Mutating a minibinder against a Nocardioides N-6 DNA methylase

The target, an N-6 DNA methylase from Nocardioides or possibly one domain of it: MADERERTEALATAYEDRLVAELPDERRTRGAFYTPPGLVDWILDRALTRGASRVLDPACGTGHFLVAAARRLGDVRAVHGSDLDPEAVRIARLRLQAEDPTVPAEEIAARVRVADGLTAWEGERFDAVVGNPPFLGQLKRRTAGQRGGL

The starting binder, 68 residues long: MKELIEDMWEYTDKLKELLEAGDDEGFEKLMKEAKEKMKKKHGVEFDANFASKKGALNNSMVAKLEVN

Computed backbone of the complex, before any changes:
């Protein structure tokens, strides 16, 4: 149990190290994929104050918010997430599985999806939506500089 | 859900830009506006936080708190 948590967290660290090393200089220096633990705690303190039972991170990466929320709620079934990168989703699923080995893998997979977070959750309801925005703002600034206004 | 997430990300990006520019008054104004509009449009309580590390603003954080 403790060894599997450590092993799967090492997968997330290795994934993030690889992405940082391979990114263009602009992305590499802007904290592309690492969320400081203090900001995760700050967000979850606010998101979970009413005993939330359905939590979404629509751009979950390797699952930092999902794992932290599942630990606080004591329930891996309470967290939901999506990311476009299949490798990130695979790691997030493994990390959640390590939190509760008794939950069937297919239930975790149904809650953590390879998908576009803007569309994957239509028609569903959540008590809180949390996370770190994807690089939309960086793309927006880069596009605006190229096109003069968007 | 799509509109909610889009609005959360857009406000967080704009707040980050103001903070990076050192526009504290603009940041406070936009945060107030964001909280009011998110409550009115989506029925949610919006919040965000940002951390400065190594002289650069790292990772923007967005929280939506369920209302009512």
């Amino acid at each position: 149990m403790a060894d599997e948590r450590e092993r799967t967290e090492a997968l997330a660290t290795a994934y993030e190290d690889r992405l940082v090393a391979e990114l263009p200089d602009e992305r590499r220096t802007r904290g592309a994929f690492y969320t400081p633990p203090g900001l995760v705690d700050w967000i979850l303190d606010r998101a979970l104050t009413r005993g939330a039972s359905r939590v979404l991170d629509p751009a979950c990466g390797t699952g930092h918010f999902l794992v932290a929320a599942a630990r606080r709620l004591g329930d891996v079934r309470a967290v939901h997430g999506s990311d476009l990168d299949p490798e990130a989703v695979r790691i997030a699923r493994l990390r959640l599985q390590a939190e509760d080995p008794t939950v069937p893998a297919e239930e975790i997979a149904a809650r953590v999806r390879v998908a576009d977070g803007l569309t994957a959750w239509e028609g569903e309801r959540f008590d809180a939506v949390v996370g770190n925005p994807p690089f939309l703002g960086q793309l927006k600034r880069r596009t605006a500089g190229q096109r003069g206004g968007l | 859900m799509k509109e909610l997430i889009e609005d959360m990300w857009e406000y967080t990006d704009k707040l980050k830009e103001l903070l990076e520019a050192g526009d504290d008054e603009g940041f406070e104004k936009l945060m107030k506006e964001a909280k009011e509009k998110m409550k009115k449009k989506h029925g949610v309580e919006f919040d965000a936080n940002f951390a400065s590390k190594k002289g650069a603003l790292n990772n923007s954080m967005v929280a939506k708190l369920e209302v009512n």

The site centered on the target strand running through Val129, Val130 and Gly131. The binder's second strand paired with it through backbone hydrogen bonds and reached a neighboring helical face, formed by the target's Leu39, Trp42, Ile43 and Arg46, which the binder's first strand also touched. The binder's first helix lay against the target's Pro58, Leu118 and Pro133.

Every structure and effect on binding here was computed by a predictive model, not measured. Each variant was made from the best design so far, called the reference. Mutated residues are always the binder's, and the partners they touch are the target's.

Variant 1. F50H, A51F and S60H replaced Phe50, which grazed Leu39; Ala51, which rested on it; and Ser60, which hydrogen-bonded to Asn132 and lay against Pro133. Predicted binding was weaker than in the reference. His50 made no steady contact, Phe51 only brushed Leu39, and His60 lost the hydrogen bond. Rings may have fitted poorly where small side chains had sat.

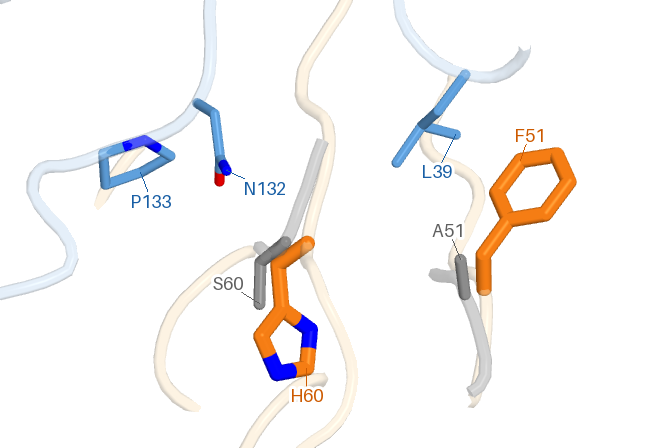
S60H and A51F near the target's Leu39, Asn132 and Pro133, with old side chains gray, new ones orange and target residues blue. Dashes in these pictures mark polar contacts in a single prediction; only those that persist from model to model count as bonds in the text.

Variant 2. A48L, N49R and K64F changed Ala48, just touching Trp42; Asn49, against Leu39 and Trp42; and Lys64, whose backbone paired with Val129. Binding was modelled as weaker. Leu48 lost contact, Arg49 kept its partners but approached the like-charged Arg46, and Phe64 left Val129 for Arg46 and Ala47. Repulsion and disturbed strand pairing were both plausible costs.

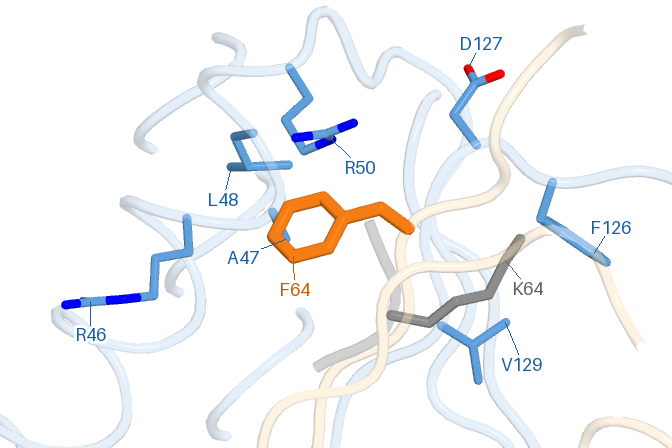
K64F with the target's Arg46, Ala47, Asp127 and Val129.

Variant 3. M8P, L65A and E66R altered Met8, against Val129; Leu65, against Arg46 and Ala47; and Glu66, beside the like-charged Asp127. The variant seemed, in the model, to bind far less strongly, and could not be placed reliably. Proline probably disrupted the helix and alanine offered less nonpolar surface, outweighing any relief of repulsion.

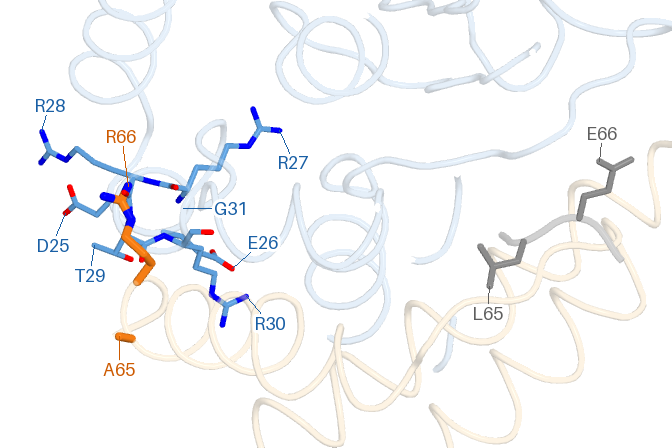
L65A and E66R laid onto the earlier design's pose, with target residues Asp25 to Gly31.

Variant 4. K2W, A48Y and V62S replaced Lys2, against Leu118; Ala48, at the edge of Trp42; and Val62, which paired with Gly131 and touched Pro133. On this prediction, they would weaken binding greatly. No dependable arrangement emerged. Serine is more polar and less strand-favoring than valine, though either new ring could also have contributed.

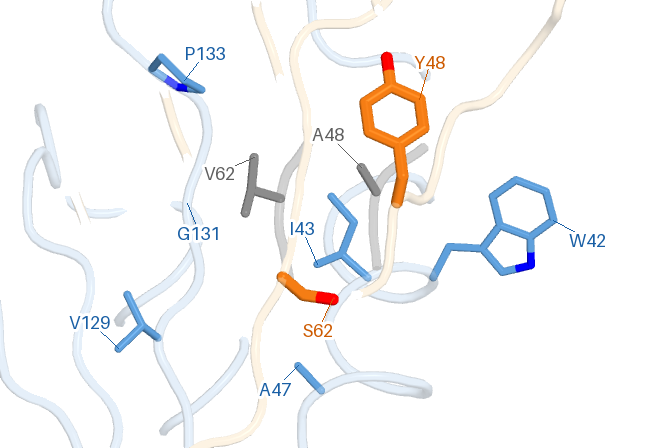
V62S and A48Y with the target's Trp42, Ile43, Gly131 and Pro133.

Variant 5. K2L and W9F changed Lys2, on Leu118, and Trp9, which spanned Pro58, Ala59, Leu118, Pro133 and Pro134. The computed effect was unfavorable. Leu2 kept Leu118 and added a backbone hydrogen bond to Glu122, while Phe9 reached Leu139 but lost Ala59 and Pro134. The smaller ring likely filled this hollow less completely.

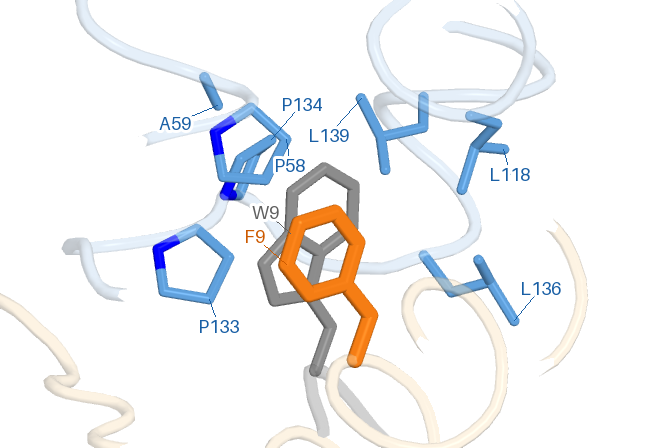
W9F among the target's Pro58, Ala59, Leu118, Pro133, Pro134 and Leu139.

Variant 6. K2L, E17R and S60Q altered Lys2, on Leu118; Glu17, which had no steady partner; and Ser60, bonded to Asn132. Predicted affinity went down. Leu2 held Leu118, but the binder's Glu6 lost it, and Arg17 merely grazed Leu136. Gln60, like histidine earlier, gave up the hydrogen bond, suggesting little room at this position.

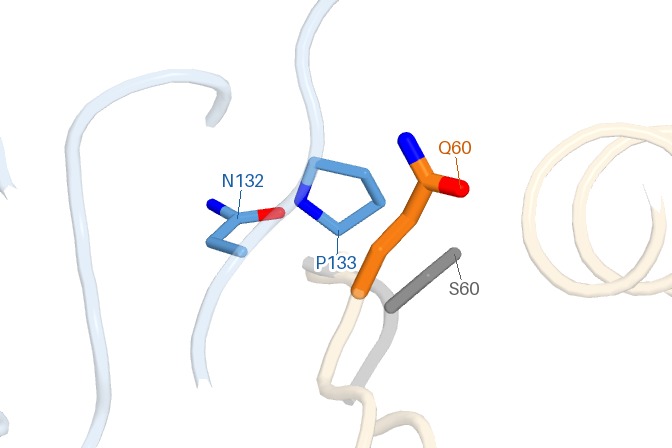
S60Q beside the target's Asn132 and Pro133.

Variant 7. E6L, A48S and V62E replaced Glu6, against Leu118; Ala48, skimming Trp42; and Val62, on Gly131 and Pro133. The modelled bond with the target was much weaker than the reference's, and the binder's position became uncertain. A charge in the middle of the paired strand was a likely cause, although it was not tested alone.

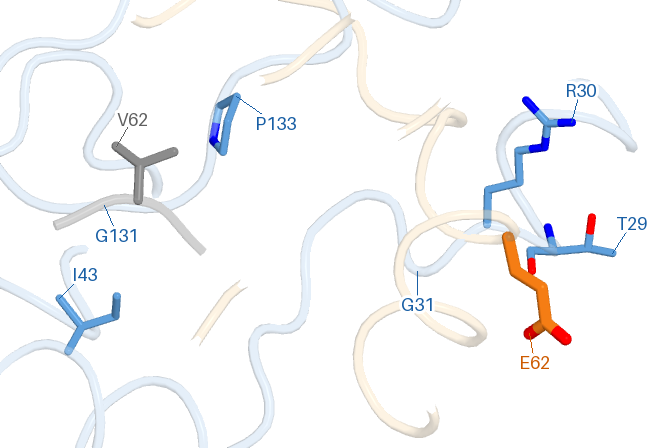
V62E laid onto the earlier design's pose, with the target's Arg30, Ile43, Gly131 and Pro133.

Variant 8. I5Y and N59M changed Ile5, seated on Pro58 and Leu118, and Asn59, which hydrogen-bonded to the backbone of Tyr34. Binding was predicted to be far weaker, with no trustworthy placement. Tyrosine may have been too bulky for the isoleucine's seat, and methionine's side chain could not supply asparagine's hydrogen bond.

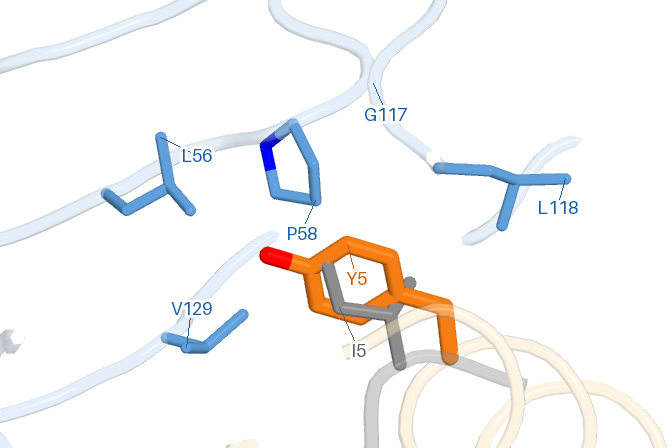
I5Y with the target's Leu56, Pro58, Leu118 and Val129.

Variant 9. E17T, F50E and A51L altered the unpartnered Glu17, along with Phe50 and Ala51, which respectively grazed and rested on Leu39. The variant appeared to bind less strongly in the model. None of the new residues held a contact. The binder's Asp13 gained Leu136 and its Trp9 traded Pro134 for Leu139, apparently without making up for the uncovered Leu39.

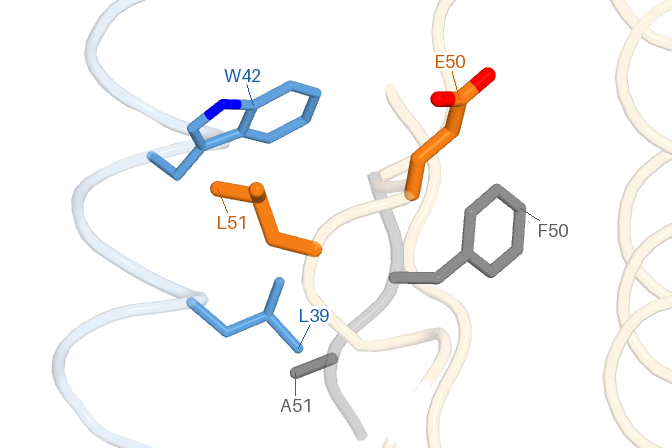
A51L and F50E near the target's Leu39 and Trp42.

Variant 10. D13N and K53E replaced Asp13, which brushed Leu136, and Lys53, which had no steady partner. On this prediction, they would strengthen binding, and the variant became the reference. Asn13 lightly touched Pro133 and Pro134, and Glu53 settled against Pro36. The binder's second strand also seemed to slide by about one residue, turning Ser60 and Val62 toward the target's helical face. Either mutation could have prompted this.

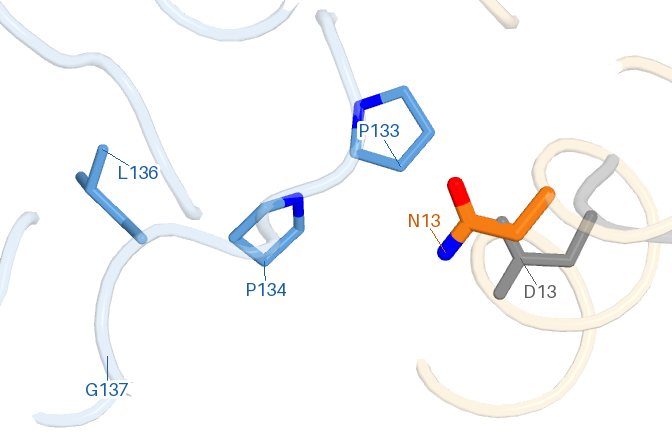
D13N with the target's Pro133, Pro134 and Leu136.

Variant 11. I5N and V62T changed Ile5, on Pro58 and Leu118, and Val62, now against Ile43, Ala47 and Val130. The computed effect was strongly unfavorable, leaving no credible docking. Both mutations roughly preserved size while adding polarity, so burying polar groups on oily surfaces was the likely cost.

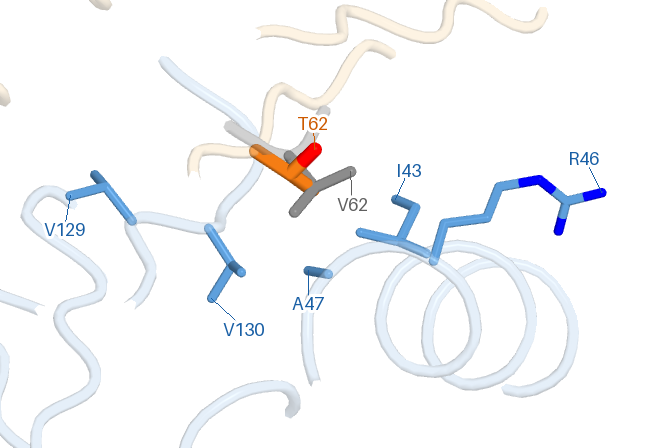
V62T with the target's Ile43, Ala47 and Val130.

Variant 12. M8Y and S60T altered Met8, on Val129, and Ser60, now against Leu39, Ile43 and Phe65. Predicted affinity fell sharply. Tyr8 added Val130 and a hydrogen bond to the backbone of Gly131, but Thr60 made only glancing contacts. The binder's Met61 left Pro133, and its Asp47 no longer rested on Trp42 and Arg46. The extra bulk may have pried the strands away.

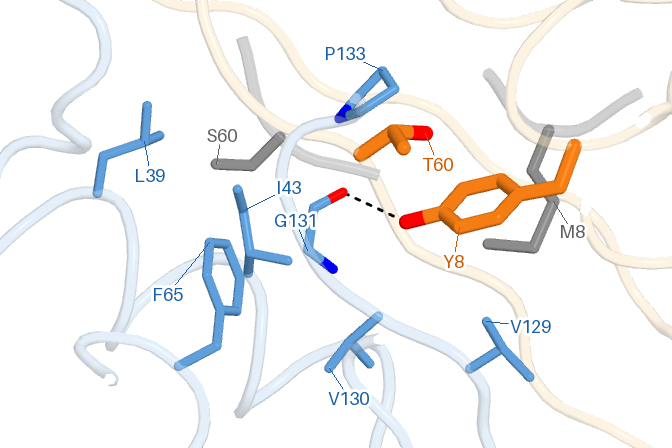
S60T and M8Y with the target's Leu39, Ile43, Phe65, Val129 and Gly131.

Variant 13. A56Y, N58I and N59Y replaced Ala56, on Arg30; Asn58, on Gly31 and Pro36; and Asn59, on Pro133. The predicted bond was weaker than the reference's. Tyr56 met Thr29, Ile58 met Tyr34, Pro36 and Leu39, and Tyr59 kept Pro133. The binder's Asp47 and Ser60 slipped off Arg46 and Phe65, respectively, so the larger residues may have displaced their neighbors.

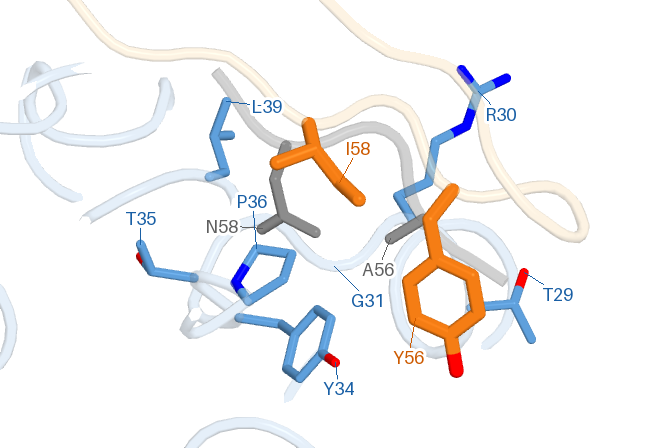
N58I and A56Y with the target's Thr29, Arg30, Tyr34, Pro36 and Leu39.

Variant 14. A48V, N59V and S60A changed Ala48, grazing Trp42; Asn59, on Pro133; and Ser60, on Leu39, Ile43 and Phe65. Modelled binding was stronger, and this became the reference. All three positions kept their partners, while the binder's Val62 gained Trp42 and Arg46. Alanine probably suited the tight nonpolar spot better than serine, and valines favor strands, but no mutation was isolated.

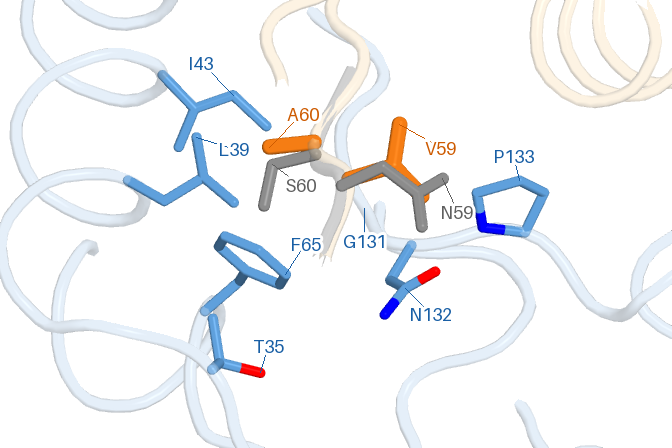
S60A and N59V with the target's Leu39, Ile43, Phe65 and Pro133.

Variant 15. A56V, N58H and K64R altered Ala56, skimming Thr29 and Ala32; Asn58, on Pro36; and Lys64, hydrogen-bonded to the backbones of Ala47 and Thr49. The variant seemed to bind more strongly in the model and became the reference. Val56 only grazed Gly31, but His58 lay against Tyr34 and bonded to its backbone. Arg64 kept lysine's bonds and added the Asp127 backbone and the Thr49 side chain. These new hydrogen bonds plausibly accounted for the gain.

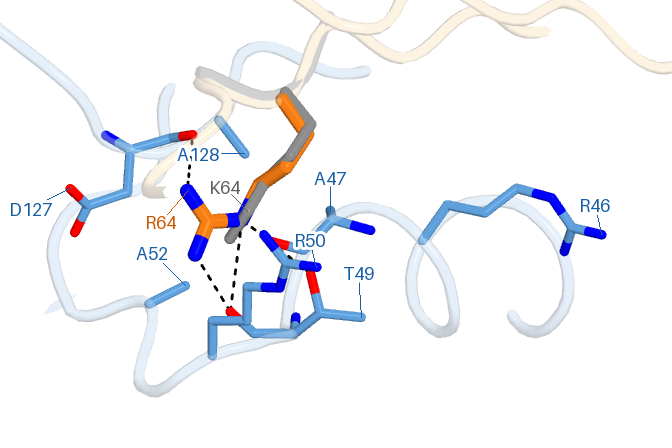
K64R with the target's Ala47, Thr49 and Asp127.

Variant 16. N49K and A51I replaced Asn49, on Leu39 and Trp42, and Ala51, now just brushing Pro36 and Leu39. On this prediction, they would weaken binding. Lys49 kept both partners and Ile51 rested on Leu39, while the binder's Asn13 lost a hydrogen bond to the Pro134 backbone. Lysine may have been unwelcome near the target's Arg46, although no direct repulsion appeared.

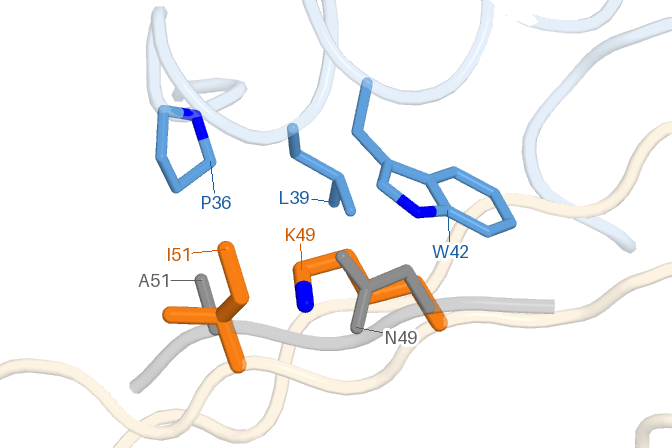
N49K and A51I with the target's Pro36, Leu39 and Trp42.

Variant 17. K2R, T12A and N49K changed Lys2, on Leu118; Thr12, on Pro133; and Asn49, on Leu39 and Trp42. The computed effect was unfavorable. Every position kept its partners, so the contacts did not explain the decline. A positive charge at binder position 49 was again a suspect, though never tested alone.

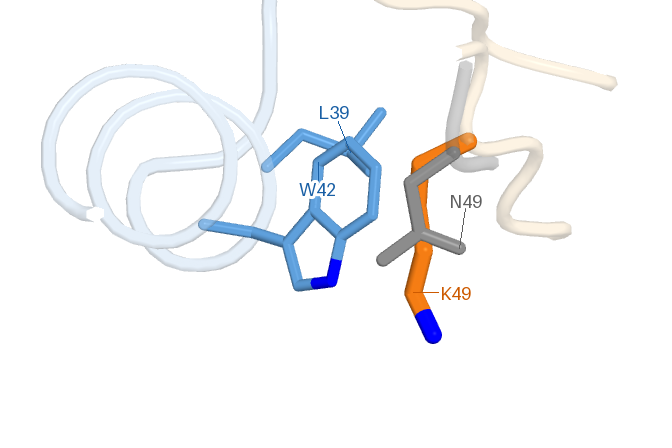
N49K beside the target's Leu39 and Trp42.

Variant 18. M8A, H58N and V62P altered Met8, on Val129; His58, on Tyr34 and Pro36; and Val62, on Ile43, Arg46, Ala47 and Val130. Predicted affinity dropped steeply, and the binder shifted. Ala8 lost contact, Asn58 lost Tyr34, and Pro62 only grazed Ala47. The binder's Met61 also left Gly131 and Pro133. Proline probably distorted the strand, compounding the loss of two larger side chains.

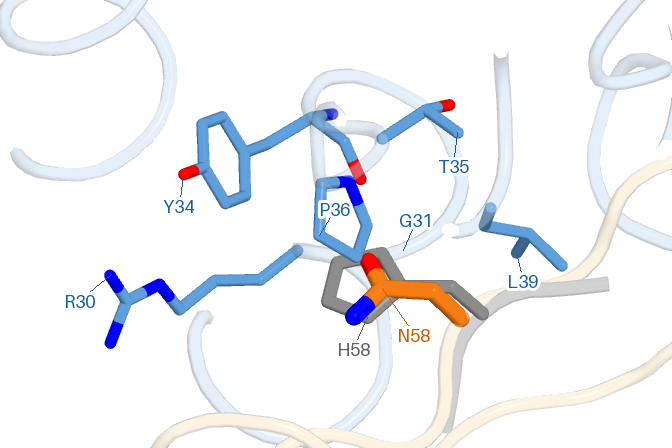
H58N with the target's Tyr34, Thr35, Pro36 and Leu39.

The best design was variant 15, carrying D13N, A48V, K53E, A56V, N58H, N59V, S60A and K64R. It was predicted to bind far better than the start, with a confidently modelled interface.

Its sequence: MKELIEDMWEYTNKLKELLEAGDDEGFEKLMKEAKEKMKKKHGVEFDVNFASEKGVLHVAMVARLEVN

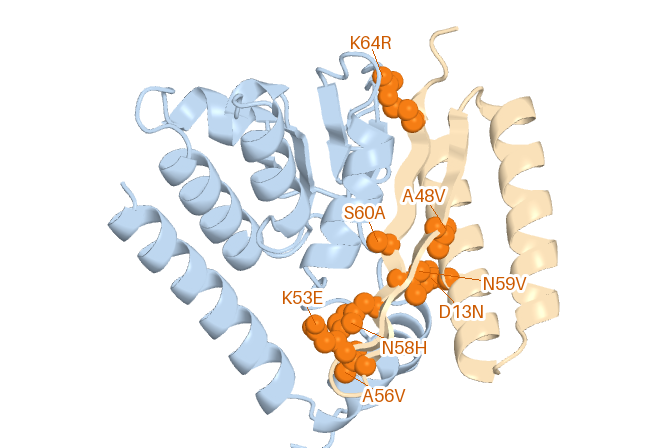
The whole final complex, with the target pale blue, the binder pale orange and side chains that differ from the start as orange spheres.

Because mutations always came in groups, preferences at single positions remained inferences. The predictions favored a binder strand whose residues 61, 63 and 65 paired with the target's Gly131, Val129 and Asp127. Along it, they favored a tiny nonpolar Ala60 and a hydrophobic Val62 facing the target's Ile43, flanked by hydrogen-bond donors: His58 for the target's Tyr34, and Arg64 for its Ala47, Thr49 and Asp127.

On the binder's helix, they favored nonpolar Ile5, Met8 and the large Trp9 over the target's Pro58, Leu118, Val129 and Pro133, with Asn13 bonding to its Pro134. On the first strand, the best design kept Asp47 in a salt bridge with the target's Arg46 and placed Glu53 against its Pro36.

The predictions argued against proline in the contacting helix or strand, polar residues at binder positions 5 and 62, anything larger than serine at 60, bulk at 51, and positive charge at 49.